# Side-chain swaps in an antibody Fv against a Pseudomonas LuxR-like protein

The site on this target, a Pseudomonas transcription factor LuxR-like autoinducer-binding domain-containing protein, posed a problem of mixed chemistry. Its largely helical surface placed acidic side chains among alanines and larger nonpolar residues, so a binder had to cover hydrophobic patches while accommodating charges that are costly to remove from water. All structures and binding outcomes described here were computed, not measured.

Target sequence: MMLETAAARWASAGNLRPLLEGMPKLVHLLGFEFYLFTSPTSQLHSNLGPEELACLDAFASSNPIPGYVETHELPLLWTVDAFLTAPDLWAVLQASGLRHGWVQPSHLEGTHSSLTVLRPRCVISPQELYRKAGFVMWAAQQLHRASLIHHQGSEVSDTCGR

Starting Fv: VH: QVQLVQSGAEVKKPGASVKVSCKASGYTFTSAEMNWVRQATGQGLEWMGWMLPKLEYTGYAQKFQGRVTMTRNTSISTAYMELSSLRSEDTAVYYCARLRVNYSGGIIRRMDVWGQGTTVTVSS VL: QSVLTQPPSVSAAPGQKVTISCSGSSSNIGNNDVYWYQQLPGTAPKLLIYSNSNRPSGIPDRFSGSKSGTSATLGITGLQTGDEADYYCGTKDSSGPSRWVFGGGTKLTVL

Predicted complex (target, then binder):
């Protein structure tokens, strides 16, 4: 399956829930195992299992990623340098297989979200980052836009006779 | 069906140690945090610490740092809390409690299942 | 002293309504969900309210919870003699990873 064809099919879903359901396959085609999407309302969506989620949640208050996402647009590599202020969190992420990837911030209409892609093996080379960053940025923007439409739909349900 | 079953009551002398067990059933033991909370007679709930069973990662309340050790054996789905250098004021009922984290439109946390309690009496 | 402040006792007649308050700070109630526990005499605590206002299966709707700012409230309507218990609020504390704090407890007497 060509990535471009799979991406177009994925994007045609349009609504947040079907887009999130298609994320595991999309990130697998990109060479990743996990995704984490933090919505503009700070809700986390992911394909983490219960064990990985429990570990991540235990350290949520010390996680430096939200602060970076709020003020930056460029990718942040998932390395020890990104977690210097939270060494215990970094250790737990490594042990849980959340080892390699990057965080892609998204800013739209005065709000921010992020899409993170992760895998347990294979370091991210500069060449891989440059080749794939645009695609991950595009996917992050699709999820961000769908999140804003989803929120608006929930607040004004039935206004148009739907 | 989800249960936490604790070991029986203990009577100890000052200076001794106690190790309380907490056997989990009805869920995947490694998928949830285990917490320990104690309650002296006529007193409130006192959080002691937590443990991630998958990684055996622990965090303790400052009051118990240096005296408490929380461990587990994943093959028998059992958590342990050991308290050393016992004093009379450690006389209490000791509870294990599961903290479950789920995704359901957002993250939901519940300390929802408690063991029956283990009475530890410290007397001369 | 407890990090979360509750009244030490409340009382009311059967059929009446009571509320139990729980006051904290921005590092606990202000930024984290609030939980309520019922402890009947001689028993382990039982989860009564989670995520500020949600009831687990089996908890009747006469129990309710709410949160505003750094304070939370447990409401009980249609009081029954079986509601006589100790009630605790609890929450995570953002001052460290996975830390929990509890209120000092409120003894409910049904007269």
């Amino acid at each position: 399956m060509m990535l471009e064809t799979a991406a177009a099919r994925w994007a045609s879903a349009g609504n947040l829930r079907p887009l999130l359901e298609g994320m595991p396959k999309l990130v697998h085609l990109l060479g990743f195992e996990f995704y984490l999407f933090t919505s503009p309302t700070s809700q986390l969506h992911s394909n983490l299992g219960p064990e990985e989620l429990a570990c991540l949640d235990a350290f949520a208050s010390s996680n430096p990623i939200p602060g970076y996402v709020e003020t930056h647009e460029l990718p942040l590599l998932w390395t020890v340098d990104a977690f210097l202020t939270a060494p215990d969190l970094w250790a737990v992420l490594q042990a849980s297989g959340l080892r390699h990837g990057w965080v892609q911030p998204s800013h739209l209409e005065g709000t921010h979200s992020s899409l993170t892609v992760l895998r347990p093996r294979c370091v991210i080379s500069p060449q891989e980052l440059y080749r794939k960053a645009g695609f991950v940025m595009w996917a992050a923007q699709q999820l961000h836009r769908a999140s804003l439409i989803h929120h608006q739909g929930s607040e004004v349900s039935d206004t148009c006779g739907r | 069906q989800v249960q936490l079953v604790q070991s029986g009551a203990e009577v100890k002398k000052p200076g001794a140690s106690v190790k309380v067990s907490c056997k989990a059933s009805g869920y995947t033991f490694t998928s949830a945090e285990m917490n320990w909370v104690r309650q002296a007679t006529g007193q409130g709930l006192e959080w002691m610490g937590w443990m991630l069973p998958k990684l055996e990662y622990t965090g303790y309340a400052q009051k118990f740092q240096g005296r408490v050790t929380m461990t587990r054996n994943t093959s028998i789905s059992t958590a342990y809390m050991e308290l050393s250098s016992l004093r009379s004021e450690d006389t209490a009922v000791y509870y294990c409690a599961r903290l479950r984290v789920n995704y359901s439109g957002g993250i939901i946390r519940r300390m929802d299942v408690w063991g029956q309690g283990t009475t530890v009496t410290v007397s001369s | 002293q407890s990090v979360l402040t509750q009244p030490p006792s409340v009382s009311a007649a059967p059929g009446q309504k009571v509320t139990i308050s729980c006051s904290g700070s921005s590092s606990n109630i202000g930024n984290n969900d609030v939980y309520w526990y019922q402890q009947l005499p001689g028993t382990a605590p039982k989860l009564l309210i989670y995520s500020n206002s949600n009831r687990p299966s089996g908890i009747p709707d006469r129990f309710s919870g709410s949160k505003s700012g750094t304070s939370a409230t447990l409401g009980i309507t249609g009081l029954q003699t079986g509601d006589e218990a100790d009630y605790y609020c609890g929450t995570k504390d953002s001052s460290g990873p996975s830390r929990w704090v509890f209120g000092g407890g409120t003894k409910l007497t049904v007269l």

Residues were numbered sequentially along each chain, without an antibody numbering scheme. Binder residues are marked heavy or light. Each mutant was made from, and compared with, the best design at that point, called the parent.

## 1. Light Pro97 to Trp

There was reason to expect that swapping light Pro97 to Trp made binding much weaker. In the parent, this CDR-L3 proline rested against target Phe59, whereas the mutant could not be placed reliably on the target. The bulky indole may not have fitted, or the loop may have changed shape. The parent was retained.

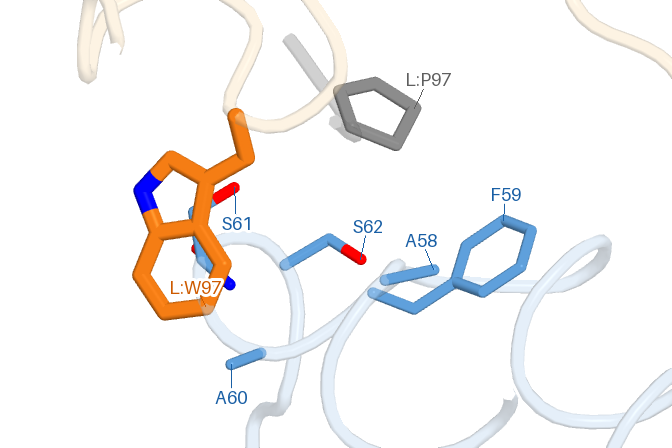
Light Pro97 to Trp, overlaid on the parent's pose near target Ala58, Phe59 and Ser61, with the old side chain gray, the new one orange and target residues blue. In every panel, a dashed line is a polar contact in that particular model; the text counts only contacts that most of the models share.

## 2. Heavy Ser31 to Arg, heavy Leu52 to His and light Ser94 to Thr

The binder was changed by three swaps: heavy Ser31 to Arg, heavy Leu52 to His and light Ser94 to Thr. What followed was a large predicted impairment, and none was kept. Heavy Leu52 in CDR-H2 had lain against target Cys55 and Ala58, while both serines only grazed the target. No dependable complex emerged for the mutant. A polar histidine on that nonpolar patch was a plausible cause, but the swaps were not separated.

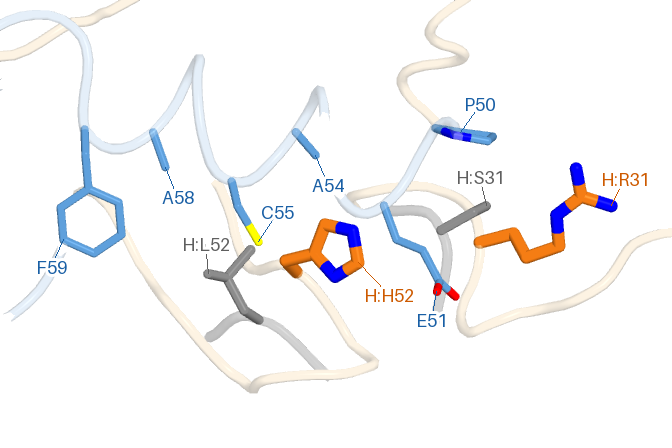
Heavy Leu52 to His and heavy Ser31 to Arg, with target Pro50, Glu51, Cys55 and Ala58.

## 3. Light Lys92 to Arg

Under the light Lys92 to Arg swap, interaction with the target was predicted to be favoured. The CDR-L3 lysine had formed a salt bridge with target Asp57. Arginine preserved it and added a hydrogen bond to the backbone of the same residue, probably because its broad guanidinium group can serve several acceptors at once. This mutant became the parent.

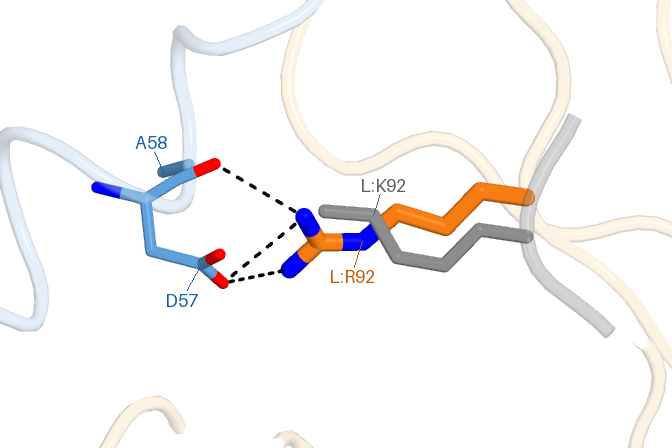
Light Lys92 to Arg, with target Asp57 and Ala58.

## 4. Heavy Lys54 to Thr

Swapping heavy Lys54 to Thr was expected to make binding weaker. The CDR-H2 lysine had run alongside target Glu51 and paired with its charge. Threonine, short and neutral, scarcely reached the glutamate, so the loss of both packing and salt bridge likely explained the result. Lysine stayed.

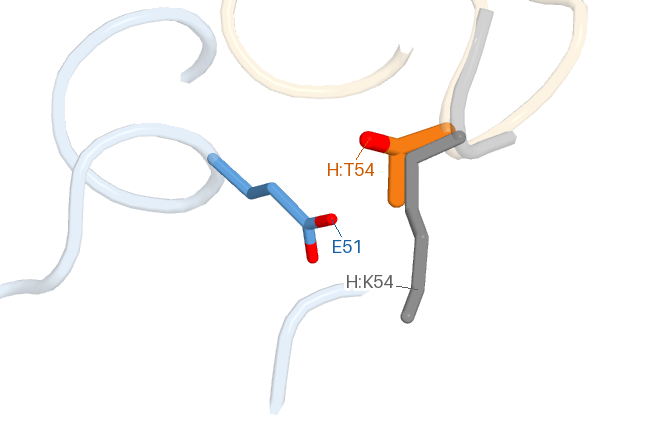
Heavy Lys54 to Thr, with target Glu51.

## 5. Heavy Glu33 to Ile

Heavy Glu33 was changed to Ile, and the computed consequence was enhanced binding. The CDR-H1 glutamate had made only marginal contact with target Ala58, whereas isoleucine settled against Ala54, Asp57 and Ala58 on the target helix. The swap plausibly both covered the alanine methyl groups and removed a negative charge near the aspartate.

Elsewhere, heavy Lys54 gained contact with target Ala95 and light Ser98 gained a hydrogen bond to the backbone of target Ala58, while heavy Ser31 drew away from target Pro50. The mutant became the parent, carrying light Arg92 with it.

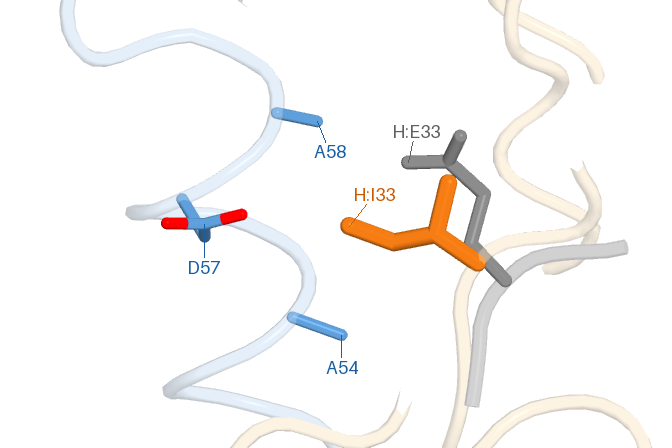
Heavy Glu33 to Ile, with target Ala54, Asp57 and Ala58.

## 6. Heavy Val101 to Tyr

With heavy Val101 swapped to Tyr, the modelled interaction was disfavoured. The CDR-H3 valine had sat against target Leu53 and Asp57. Tyrosine kept both contacts, reached target Ala54 and hydrogen-bonded to Asp57, and nearby loop residues gained bonds to the target strand at His45 and Ser46.

However, packing was lost between heavy Ile33 and target Asp57, heavy Leu52 and target Ala58, and heavy Lys54 and target Ala95. The larger ring may have won local contacts by unseating the neighbouring loops. Valine was retained.

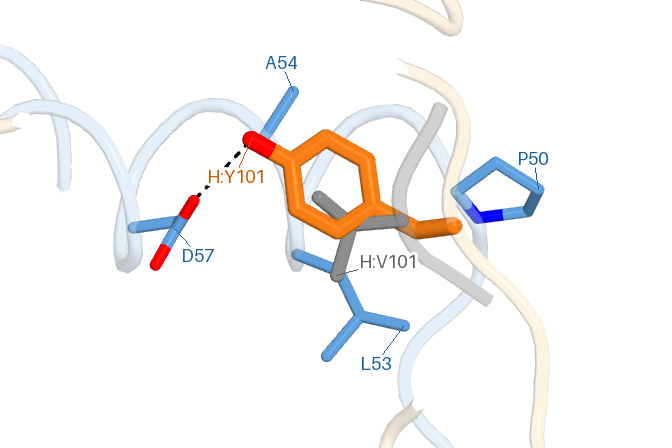
Heavy Val101 to Tyr, with target Leu53, Ala54 and Asp57.

## 7. Heavy Tyr57 to Thr

There was reason to expect that heavy Tyr57 to Thr made binding neither appreciably stronger nor weaker. The CDR-H2 tyrosine had spanned target Phe59, Asp88 and Val92, of which threonine reached only Phe59. Heavy Ile33 also lost contact with target Asp57, while light Arg92 regained its intermittent bond to that residue's backbone. The ring's wider reach appeared dispensable, but the parent was left unchanged.

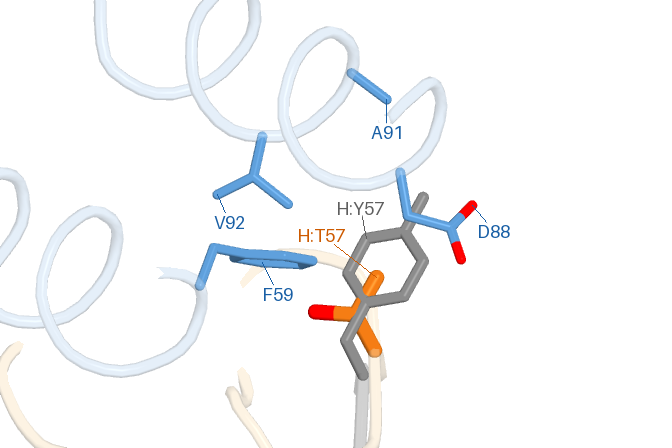
Heavy Tyr57 to Thr, with target Phe59, Asp88, Ala91 and Val92.

## 8. Heavy Ser31 to Phe, Leu55 to Ile and Tyr57 to Ile

The heavy chain was changed by Ser31 to Phe, Leu55 to Ile and Tyr57 to Ile. What followed for predicted binding was impairment. Heavy Phe31 leaned on target Pro50 and Glu51, which serine had only brushed. Heavy Ile55 kept target Val92 but exchanged Ala95 for Ala91, and heavy Ile57 kept target Phe59 and Asp88 but lost Val92. Heavy Ile33 and Leu52 parted from target Asp57 and Ala58, respectively. Two new β-branched residues may have shifted CDR-H2, although this mutant isolated no single cause. All three swaps were dropped.

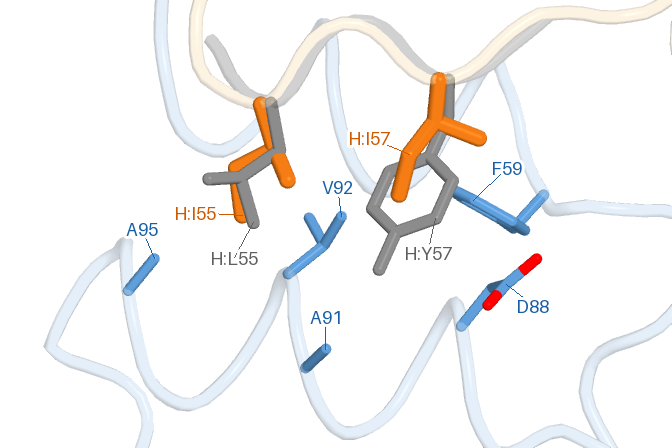
Heavy Tyr57 to Ile and heavy Leu55 to Ile, with target Phe59, Asp88, Ala91, Val92 and Ala95.

## 9. Heavy Ile107 to Leu

Under heavy Ile107 to Leu, the computed interaction was essentially unaffected. The CDR-H3 isoleucine had bridged target Leu44 on a strand and Leu53 on a helix, while leucine met only Leu53. That remaining hydrophobic contact was apparently sufficient. The parent kept isoleucine.

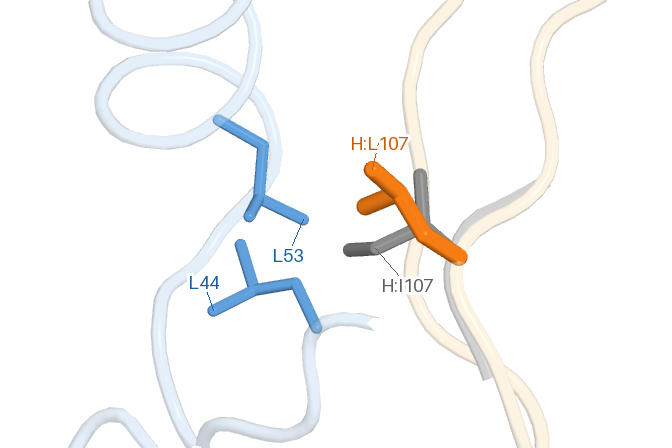
Heavy Ile107 to Leu, with target Leu44 and Leu53.

## 10. Heavy Leu55 to Ile

On its own, heavy Leu55 to Ile was expected to weaken binding. Both isomers contacted target Val92 and Ala95, so the differences lay elsewhere. Heavy Ile33 lost target Asp57 and Ala58, and heavy Leu52 also lost Ala58. New contacts did not compensate: heavy Ser31 met target Pro50, heavy Lys54 formed a salt bridge with target Glu52, and heavy Tyr57 hydrogen-bonded to target Asp88.

Branching closer to the backbone may have tilted the binder away from the helix, which could also have contributed in mutant 8. Leucine stayed.

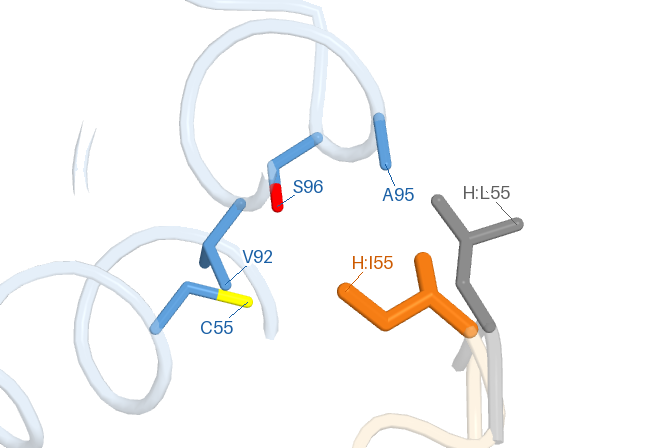
Heavy Leu55 to Ile, with the parent overlaid on the mutant's pose near target Cys55, Val92, Ala95 and Ser96.

## 11. Heavy Trp50 to Met

The binder was changed by heavy Trp50 to Met, and the predicted result was severe impairment. The CDR-H2 tryptophan had covered target Ala58 and Phe59, whereas methionine reached only Ala58. Heavy Ile33 lost target Asp57, heavy Lys54 lost target Ala95, and light-chain contacts with the helix rearranged. A slim, flexible side chain probably could not replace the broad, rigid surface that the indole presented to the phenylalanine. Tryptophan was retained.

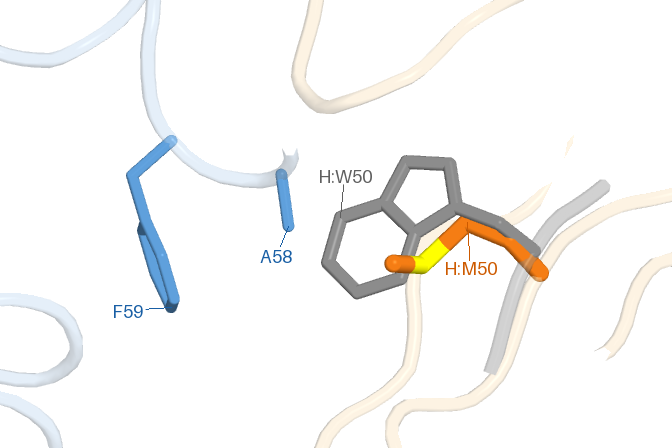
Heavy Trp50 to Met, with target Ala58 and Phe59.

## 12. Heavy Lys54 to Asp

With heavy Lys54 swapped to Asp, interaction was predicted to be strongly disfavoured. Lysine had touched target Ala95 in addition to its packing and salt bridge with target Glu51. The mutant's placement was too uncertain to assign contacts. Repulsion from the glutamate was a reasonable inference, since the neutral threonine had been harmful here and the negative aspartate was more so. The parent stood.

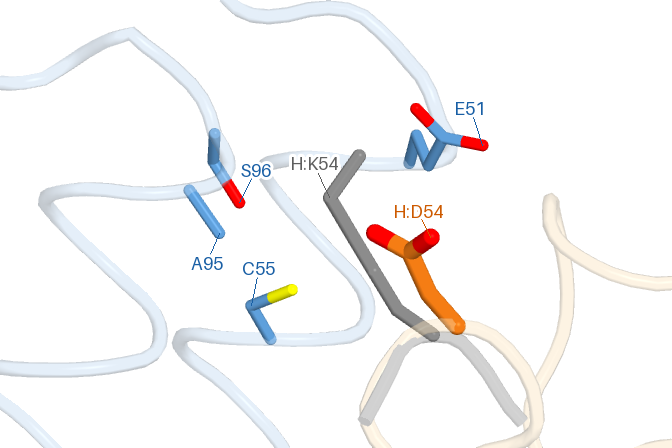
Heavy Lys54 to Asp, overlaid on the parent's pose near target Glu51, Cys55 and Ala95.

## 13. Heavy Glu56 to Gly, heavy Asn102 to Tyr and light Pro97 to Gln

There was reason to expect that heavy Glu56 to Gly, heavy Asn102 to Tyr and light Pro97 to Gln together made binding stronger. Heavy position 56 had no persistent target contact before or after, and heavy position 102 only skimmed target Leu53 in either form. Light Pro97 had just grazed target Ser61 in this parent, whereas the backbone of light Gln97 hydrogen-bonded to it. Heavy Tyr57 additionally reached target Ala91.

Replacing proline frees a backbone amide, and glutamine does so without the bulk of the tryptophan in mutant 1. Removing a glutamate may also have suited the acidic site. No swap could be credited alone, and all three passed into the new parent.

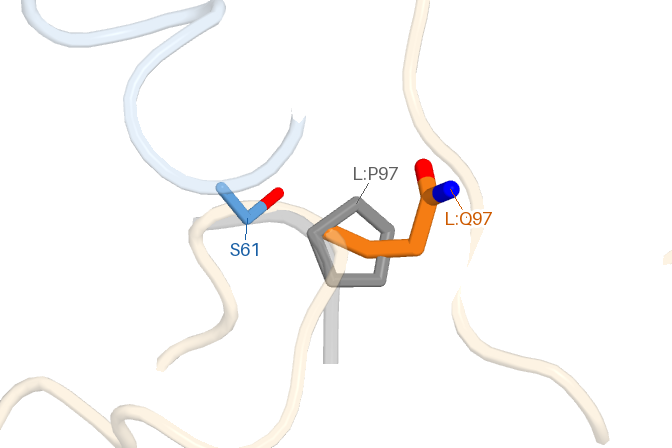
Light Pro97 to Gln, with target Ser61.

## 14. Heavy Ile107 to Leu

The new parent was changed by heavy Ile107 to Leu. What followed for modelled binding was no clear net effect. As in mutant 9, leucine held target Leu53 and gave up Leu44, again suggesting tolerance for either aliphatic shape. The swap was not carried forward.

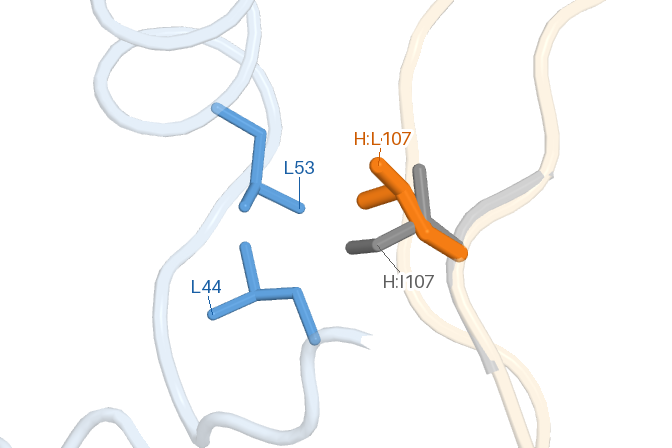
Heavy Ile107 to Leu, beside target Leu44 and Leu53.

## 15. Heavy Ser31 to Met

Under heavy Ser31 to Met, the predicted interaction was largely unaffected. Like serine, methionine made only glancing contact with target Pro50, Glu51 and Ala54. The bond between light Gln97 and target Ser61 disappeared without evident cost, which cautioned against attributing the gain in mutant 13 to that bond. Serine stayed.

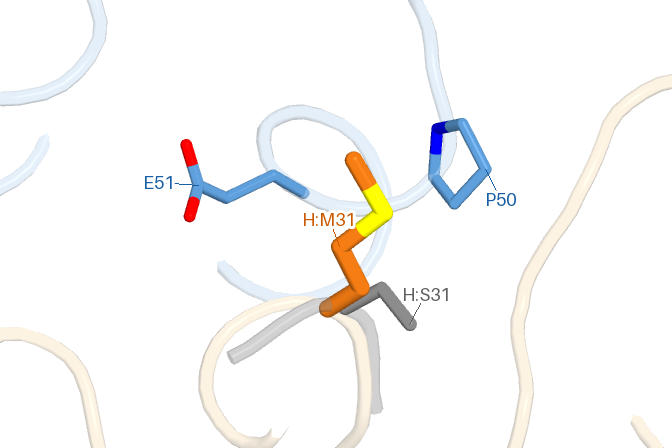
Heavy Ser31 to Met, with target Pro50 and Glu51.

## Final design and preferences of the site

Mutant 13 was the best design overall, with a confidently modelled interface and far better predicted binding than the start. It carried heavy Glu33 to Ile, Glu56 to Gly and Asn102 to Tyr, together with light Lys92 to Arg and Pro97 to Gln.

Final Fv: VH: QVQLVQSGAEVKKPGASVKVSCKASGYTFTSAIMNWVRQATGQGLEWMGWMLPKLGYTGYAQKFQGRVTMTRNTSISTAYMELSSLRSEDTAVYYCARLRVYYSGGIIRRMDVWGQGTTVTVSS VL: QSVLTQPPSVSAAPGQKVTISCSGSSSNIGNNDVYWYQQLPGTAPKLLIYSNSNRPSGIPDRFSGSKSGTSATLGITGLQTGDEADYYCGTRDSSGQSRWVFGGGTKLTVL

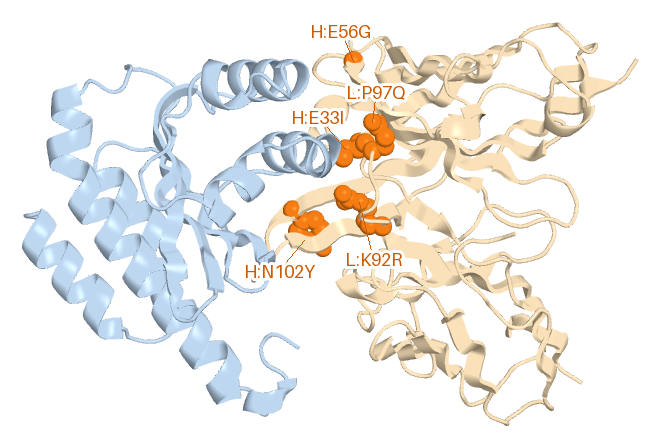
The whole final complex, with the target pale blue, the binder pale orange and side chains that differ from the start as orange spheres.

The predictions favoured close nonpolar coverage of the target helix from Ala54 to Phe59, supplied by isoleucine at heavy 33, tryptophan at heavy 50 and leucine at heavy 52. On either side, they preferred leucine at heavy 55 against target Val92 and Ala95, and a compact valine at heavy 101 against target Leu53. The acidic residues were best met by long cations, with heavy Lys54 facing target Glu51 and light Arg92 facing target Asp57. Heavy Arg109 also paired with that aspartate but was never varied. Heavy positions 31, 57 and 107 tolerated the single swaps tried.

The predictions argued against a short neutral or acidic residue at heavy 54, loss of the ring at heavy 50, β-branching at heavy 55, and bulky aromatics at heavy 101 or light 97. Overall, they favoured keeping the heavy loops seated around target Ala58 over adding contacts elsewhere at the expense of that fit.